Mutational analysis of a minibinder against a Parcubacteria CYTH domain-containing protein

The target is a CYTH domain-containing protein from the Parcubacteria group.

Target sequence: MKREVEILVEIHEKKKKALQKLHELKFLGNKKTLDTYYYDPKRNELKPDPSGQLKQCLRIRDKDGESSIAYKVDRFDKKGVWLYSDEYETKVDDYKKIDEIFKKLGFKELIRIKNIKSTFTSKSYEIVLEDVKGLGLFMEVERHHVRRTENVSNVKKEILNWIQSLGIKVSLELTMGKPELMLRKKNKKDTD

Starting binder sequence: NEDEIEELEEILKNLLKMIIGAIEIMENDDDDDEDDEEWYQEILEEYLEFFEEVLEKLIKKMKQ

Modelled complex:
Amino acid sequence: MKREVEILVEIHEKKKKALQKLHELKFLGNKKTLDTYYYDPKRNELKPDPSGQLKQCLRIRDKDGESSIAYKVDRFDKKGVWLYSDEYETKVDDYKKIDEIFKKLGFKELIRIKNIKSTFTSKSYEIVLEDVKGLGLFMEVERHHVRRTENVSNVKKEILNWIQSLGIKVSLELTMGKPELMLRKKNKKDTD
Amino acid sequence: NEDEIEELEEILKNLLKMIIGAIEIMENDDDDDEDDEEWYQEILEEYLEFFEEVLEKLIKKMKQ
């Protein structure tokens, strides 16, 4: 089972200023992603909990014509801070057919996230700069190779310290992912 | 000065790749959503504006 330990922050300055501060990192490319999250009306596990956290998700992702299906389980510490995700993911040939299958089985669309990702790498860390349609500019940072025996909190502290060293103006570590943030924004608009 | 020129050159190389990548995304987008096209164009315009700014700085430094 693969562990993914990453820090998500919102960027609080203009994209060009952030890009200037990433100049020493190796740029790996731009990719567009379309993420579709699903829920089952008959079960609560794939819906946000009362606090708005999406602790389990079923997702189809199209990434520049490479499609995948994923089931993710998010793990949190006792303060509610996201630690890592356990992810079960595989490639599929045609995400539109998987969407049809899910709908025939009774799953419903929860939210759709459109994202332009710019990936940068260093020896120790990968950075993904994210333009999220309708939400904002974000940065995901993970350390290359995290052993299952490592203390997750120590890895997160290391990543946070490295983020601070970049000098990019960012939020505190986000406790919710992009689908939760988008759902929260959509719910506020609907109740206005 | 040479370090700053090298920095500006690396920024330009990255921006060129980002511009090319954005154009490829726009050309290969199978979605018919008109709002997506406007969103992509805004991103491409940001890259192009930044590219021009960095290029102008590089040219100015090279003339010094």

All structures and binding outcomes reported here are computed predictions, and none comes from an experiment.

Round 1 tests E46K in the binder's second helix, where E46 forms a salt bridge with target K15 and lies near the like-charged target D131. The mutation is predicted to be deleterious, and the starting design remains the incumbent, the best design so far. The variant cannot be placed reliably on the target. A lysine should relieve repulsion from D131, but setting a positive charge against K15 probably costs more.

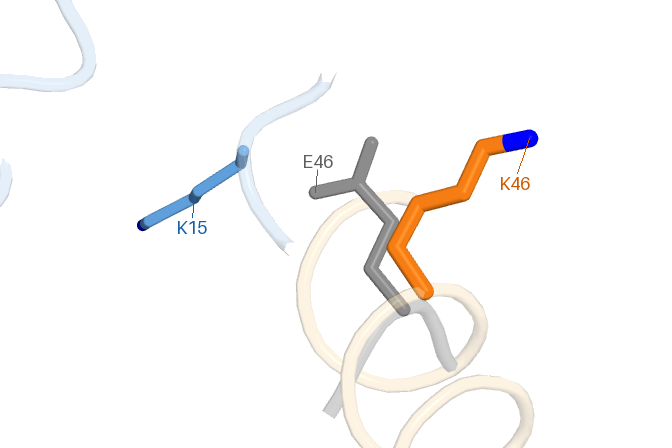
E46K is shown with target K15, with the old side chain in gray, the new one in orange and target residues in blue, as in all close-ups. Here and below, any dashes link polar atoms that lie close in one sampled model; the text counts only contacts that most of the models share.

Round 2 introduces A22Q in the first helix, where A22 only grazes target N30. This is computed to be strongly favorable, and the variant becomes the incumbent. Q22 lightly contacts target N30 and I116. Elsewhere, binder Y47 gains packing and a hydrogen bond with target K15, while binder E46 loses its salt bridge and binder I25 and I43 lose contact with target I116. The longer side chain may adjust how the helices sit, but its own faint contacts do not explain so large a gain.

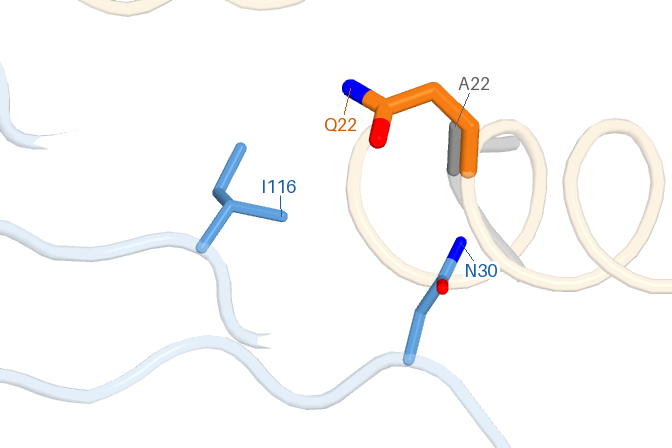
A22Q is shown with target N30 and I116.

Round 3 makes E53G in the second helix, where the glutamate pairs with target K16. The mutation is expected to reduce affinity sharply and is discarded. G53 has no persistent target contact, and binder I43 loses its packing against target D131, although binder I25 regains target I116. The missing salt bridge is a likely cause, and glycine may also destabilize the helix.

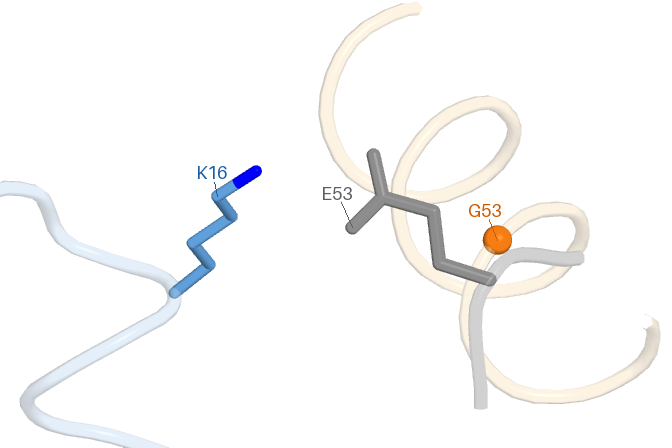
E53G is shown with target K16.

Round 4 examines W39R in the second helix. The binder's tryptophan lies across target K114, N115, I116, D131 and K133. The variant comes out far behind the incumbent in the prediction. R39 forms a salt bridge with D131 but gives up the broad packing. Binder I43 also loses D131, while binder N14 gains a hydrogen bond to the backbone of target L25. An exposed ion pair appears to be a poor substitute for an aromatic ring covering this patch, particularly with target lysines nearby.

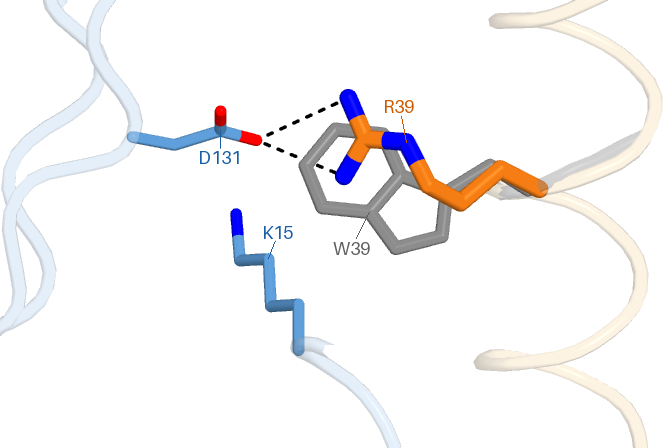
W39R is shown with target K15 and D131, with the old binder laid onto the new pose.

Round 5 changes M18 to asparagine (M18N). This first-helix methionine rests against target L19, F27 and F120 and makes a backbone hydrogen bond with target N30. The change is predicted to be very harmful and is not retained. No dependable bound arrangement emerges, plausibly because a short polar amide cannot fill a site lined with leucine and phenylalanines.

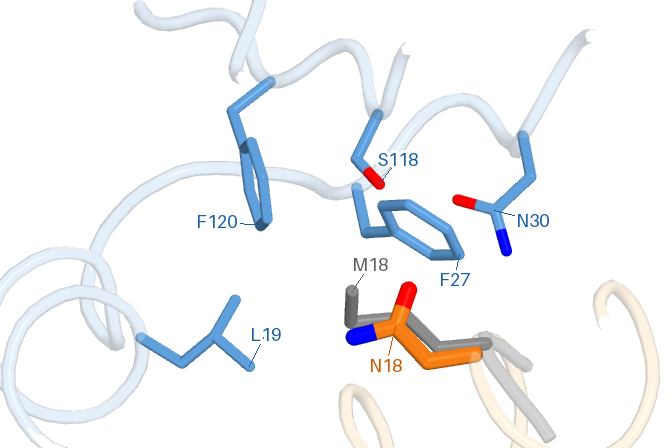
M18N is shown with target L19, F27, N30, S118 and F120.

Round 6 combines Q22Y and W39H. Binder Q22 brushes target N30 and I116, and W39 covers the target patch around I116, D131 and K133. The pair is computed to be highly unfavorable, so the incumbent stands. The variant's position on the target is uncertain. Histidine offers less hydrophobic surface than tryptophan, and tyrosine may crowd position 22, but the two effects cannot be separated.

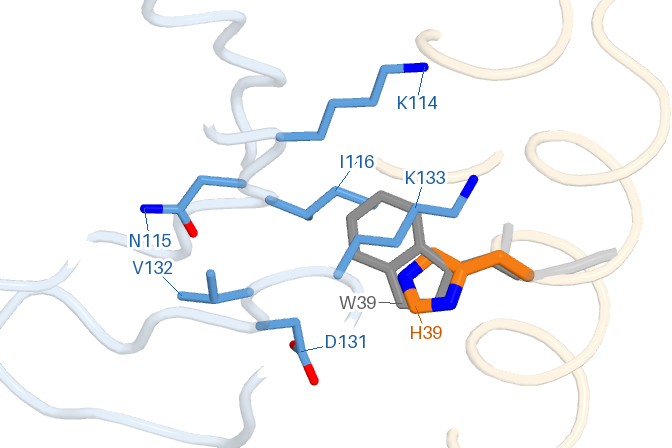
W39H is shown with target K114, N115, I116, D131, V132 and K133, with the variant laid onto the earlier design's pose.

Round 7 applies E10G to a first-helix residue in marginal contact with target H23. The mutation is predicted to be beneficial and joins Q22 in the new incumbent. G10 remains at the fringe of H23, and binder N14 gains a hydrogen bond to the backbone of target L25. Removing the side chain may let the helix settle closer, though that bond also appears with W39R and so does not guarantee a gain.

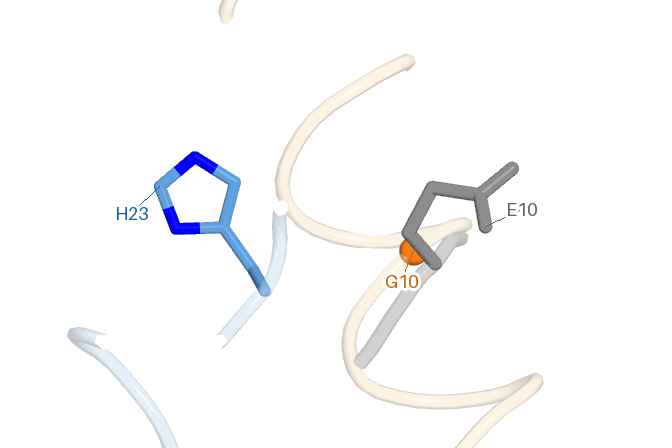
E10G is shown with target H23.

Round 8 tests F50K in the second helix, where the phenylalanine sits against target K16, L19 and Q20. A large reduction in affinity is expected, and the mutation is dropped. The prediction finds no reliable placement for this binder. Lysine probably fails to replace the ring's nonpolar contact with L19, and it brings positive charge close to K16.

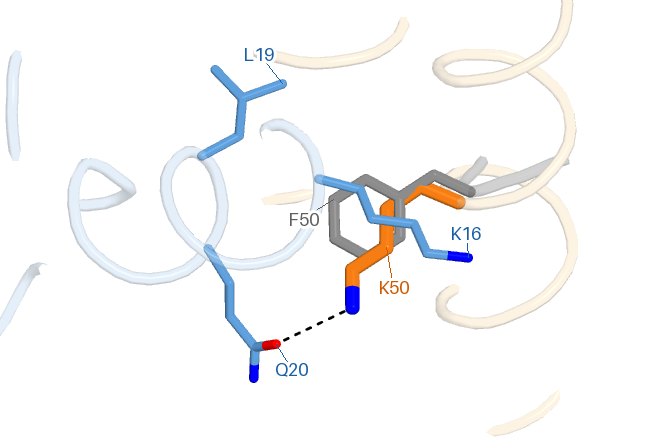
F50K is shown with target K16, L19 and Q20.

Round 9 pairs M18F with D35E. Binder M18 contacts target L19, F27 and F120, while D35, in the second helix, only skims target K133. Together the mutations are predicted to be strongly deleterious, and neither is kept. E35 stays peripheral, but F18 leaves L19 and F120 and lies against target H23, F27, N30 and S118. Binder E7 and I11 lose target H23 and Q20, respectively. At target K15, binder Y47 loses its hydrogen bond and binder E46 gains packing. The rigid ring may displace the first helix, although a contribution from D35E cannot be excluded.

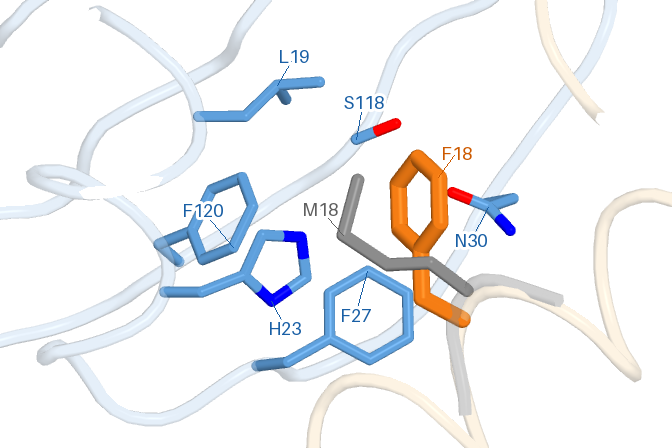
M18F is shown with target L19, H23, F27, N30, S118 and F120.

Round 10 introduces K17L and Q22M in the first helix. Binder K17 leans on target F27, and Q22 lightly touches target N30 and I116. The combination is expected to enhance affinity and is carried forward with G10 as the incumbent. Both new residues keep their predecessors' partners. Binder N14 gains packing with target F120, binder I25 returns to I116, and binder E46 recovers its salt bridge with target K15 as binder Y47 loses its hydrogen bond there. Nonpolar side chains plausibly suit F27 and I116 better, but neither mutation can be credited alone.

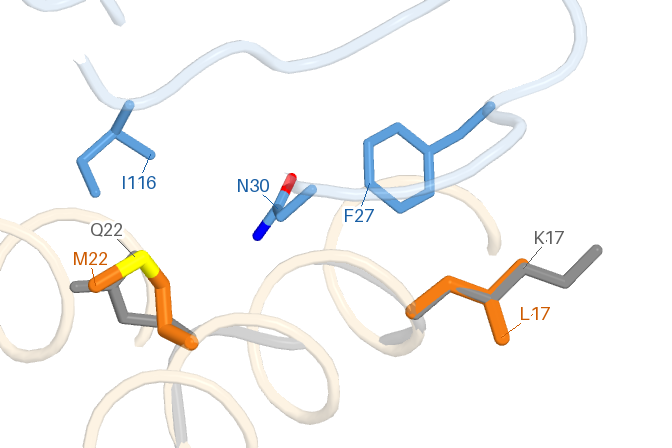
K17L and Q22M are shown with target F27, N30 and I116.

Round 11 makes I11L in the first helix, where the isoleucine contacts target Q20 and H23. The result is predicted to be neutral, and the incumbent keeps I11. L11 retains Q20 and exchanges H23 for target L19. Binder Y47 regains its hydrogen bond to target K15, and binder D35 loses a backbone hydrogen bond with target K133. Either aliphatic shape seems to provide comparable packing.

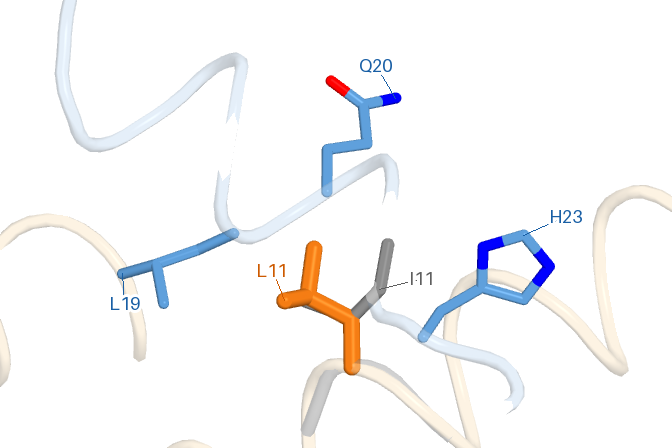
I11L is shown with target L19, Q20 and H23.

Round 12 places D29F in the loop between the binder's helices, where the aspartate forms a salt bridge with target K32. The variant comes out level in the prediction and is not adopted. F29 finds no lasting partner, and the contacts of binder I25 with target I116 and binder D35 with target K133 disappear. Binder D32 now touches target L34 and hydrogen bonds to target Y95, while binder D30 approaches the like-charged target D62. The loop may compensate by rearranging.

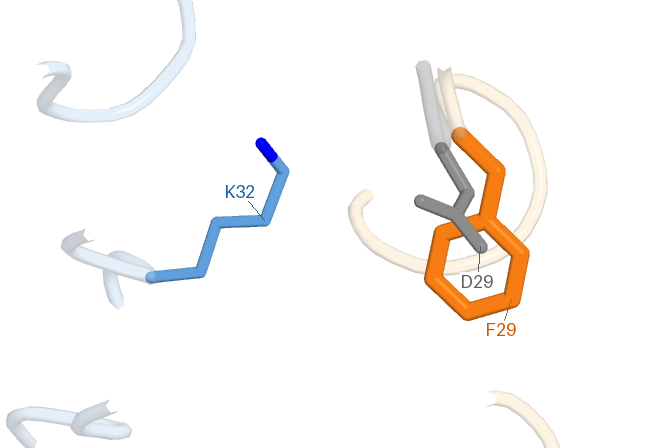
D29F is shown with target K32.

Round 13 tests W39F, replacing the binder tryptophan that spans target K114, N115, I116, D131 and K133. The mutation is predicted to be harmless but brings no gain, so W39 stays. F39 keeps I116, D131 and K133, releases K114 and N115, and adds target V132. The hydrogen bonds of binder Y47 and D35 change as in round 11. Set against W39R, this suggests that a hydrophobic aromatic face matters more than the indole itself.

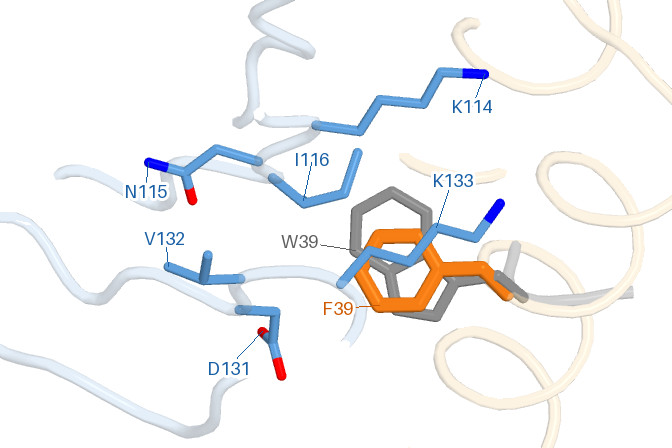
W39F is shown with target K114, N115, I116, D131, V132 and K133.

Round 14 examines N28K at the end of the first helix, where N28 has no regular contact with the target. The computed effect is negligible, and the incumbent is unchanged. K28 likewise makes no stable contact. Binder D33 loses its salt bridge with target K114 and binder D35 its backbone bond with target K133, suggesting that these contacts contribute little.

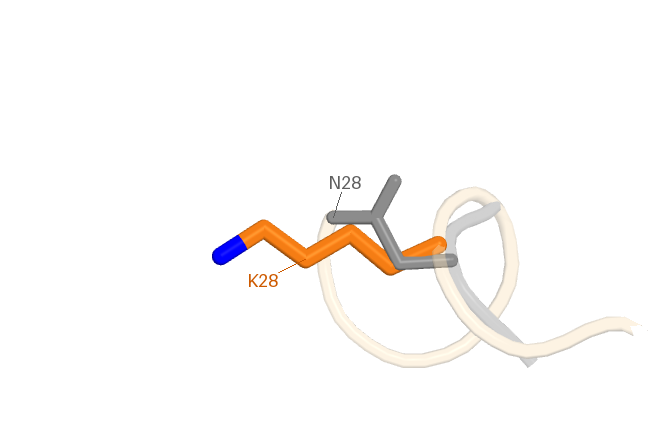
N28K is shown, with no target residue close enough to be drawn.

Round 15 makes F50W at the binder position facing target K16, L19 and Q20. The variant falls far behind in the prediction and is set aside. W50 retains K16 and L19 but trades Q20 for target K15. On the first helix, binder M22 packs more closely with target I116, but N14 loses its hydrogen bond to the backbone of target F27, and I25 loses target K31 and I116. The larger ring probably shifts the whole binder. Together with F50K, this points to a site selective for both size and nonpolar character.

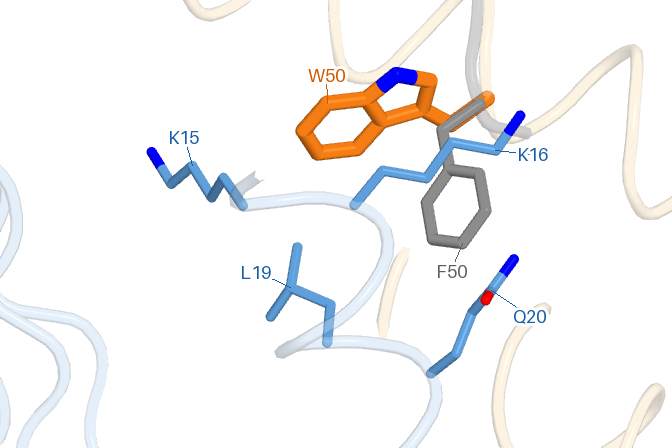
F50W is shown with target K15, K16, L19 and Q20.

Round 16 introduces E7M early in the first helix, where the glutamate lies against target H23. Affinity is expected to be essentially unchanged, and E7 is retained. M7 makes the same contact, which suggests that it relies on side-chain packing more than on charge.

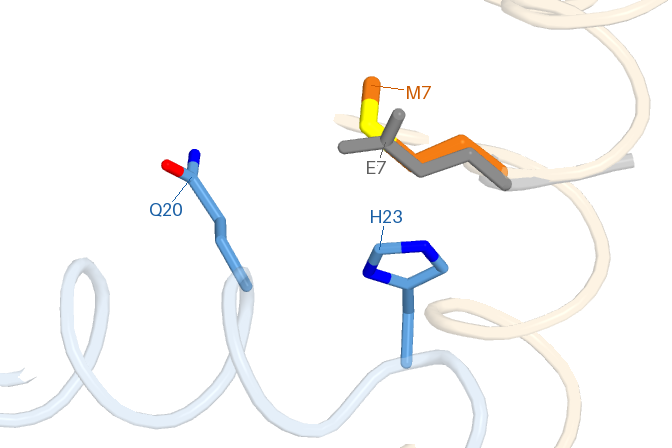
E7M is shown with target Q20 and H23.

Round 17 tests D31N at a binder loop position with no consistent target partner. The mutation is predicted to be neutral and is not carried forward. N31 also stays clear of the target, so the lost charge probably has no interface role.

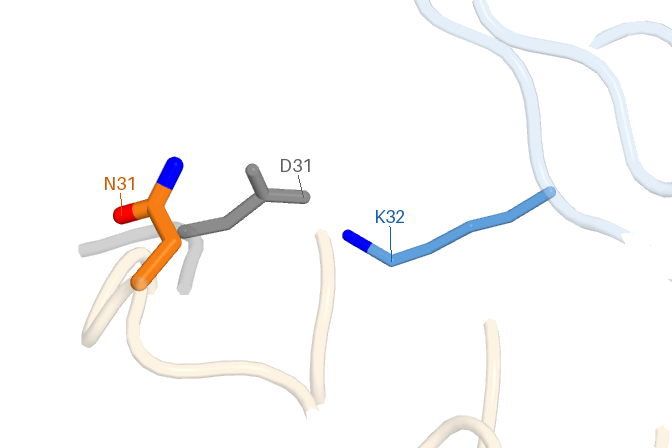
D31N is shown with target K32.

The best design overall is the incumbent from round 10, which differs from the start by E10G, K17L and A22M, the last reached by way of glutamine. It comes out far ahead of the starting design in the prediction, and its interface is modelled with confidence.

Final binder sequence: NEDEIEELEGILKNLLLMIIGMIEIMENDDDDDEDDEEWYQEILEEYLEFFEEVLEKLIKKMKQ

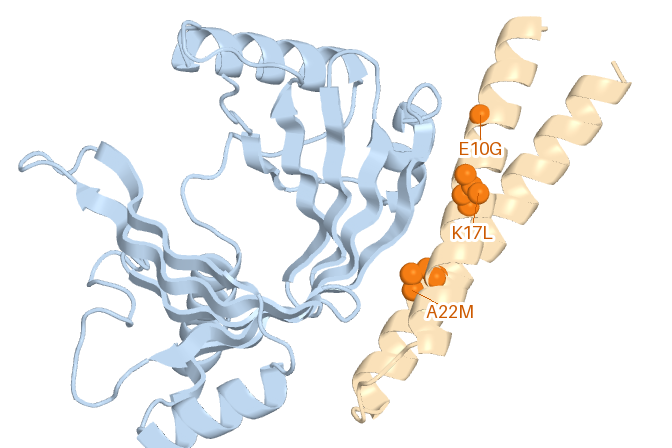
The final complex is shown with the target in pale blue, the binder in pale orange and the side chains that differ from the start as orange spheres.

The predictions favor a binder whose interface rests on well-fitted hydrophobic side chains at positions 18, 39 and 50. Position 18 favors a flexible methionine against target L19, F27 and F120. Position 39 favors tryptophan or phenylalanine over target I116, D131 and K133, and position 50 favors phenylalanine against target K16, L19 and Q20. Glutamates at binder positions 46 and 53 complement target K15 and K16. Along the first helix, the predictions also favor glycine at 10 and the pairing of leucine at 17 with methionine at 22, near target F27 and I116. Binder N14, I25, Y40, I43 and Y47 add supporting contacts but are not themselves varied.

The changes to avoid, according to the predictions, are lysine at binder positions 46 and 50, glycine at 53, arginine at 39, asparagine at 18 and the bulkier tryptophan at 50. The combinations M18F with D35E and Q22Y with W39H are also disfavored. Binder positions 7, 11, 28, 29 and 31 tolerate the substitutions tested, with no predicted gain.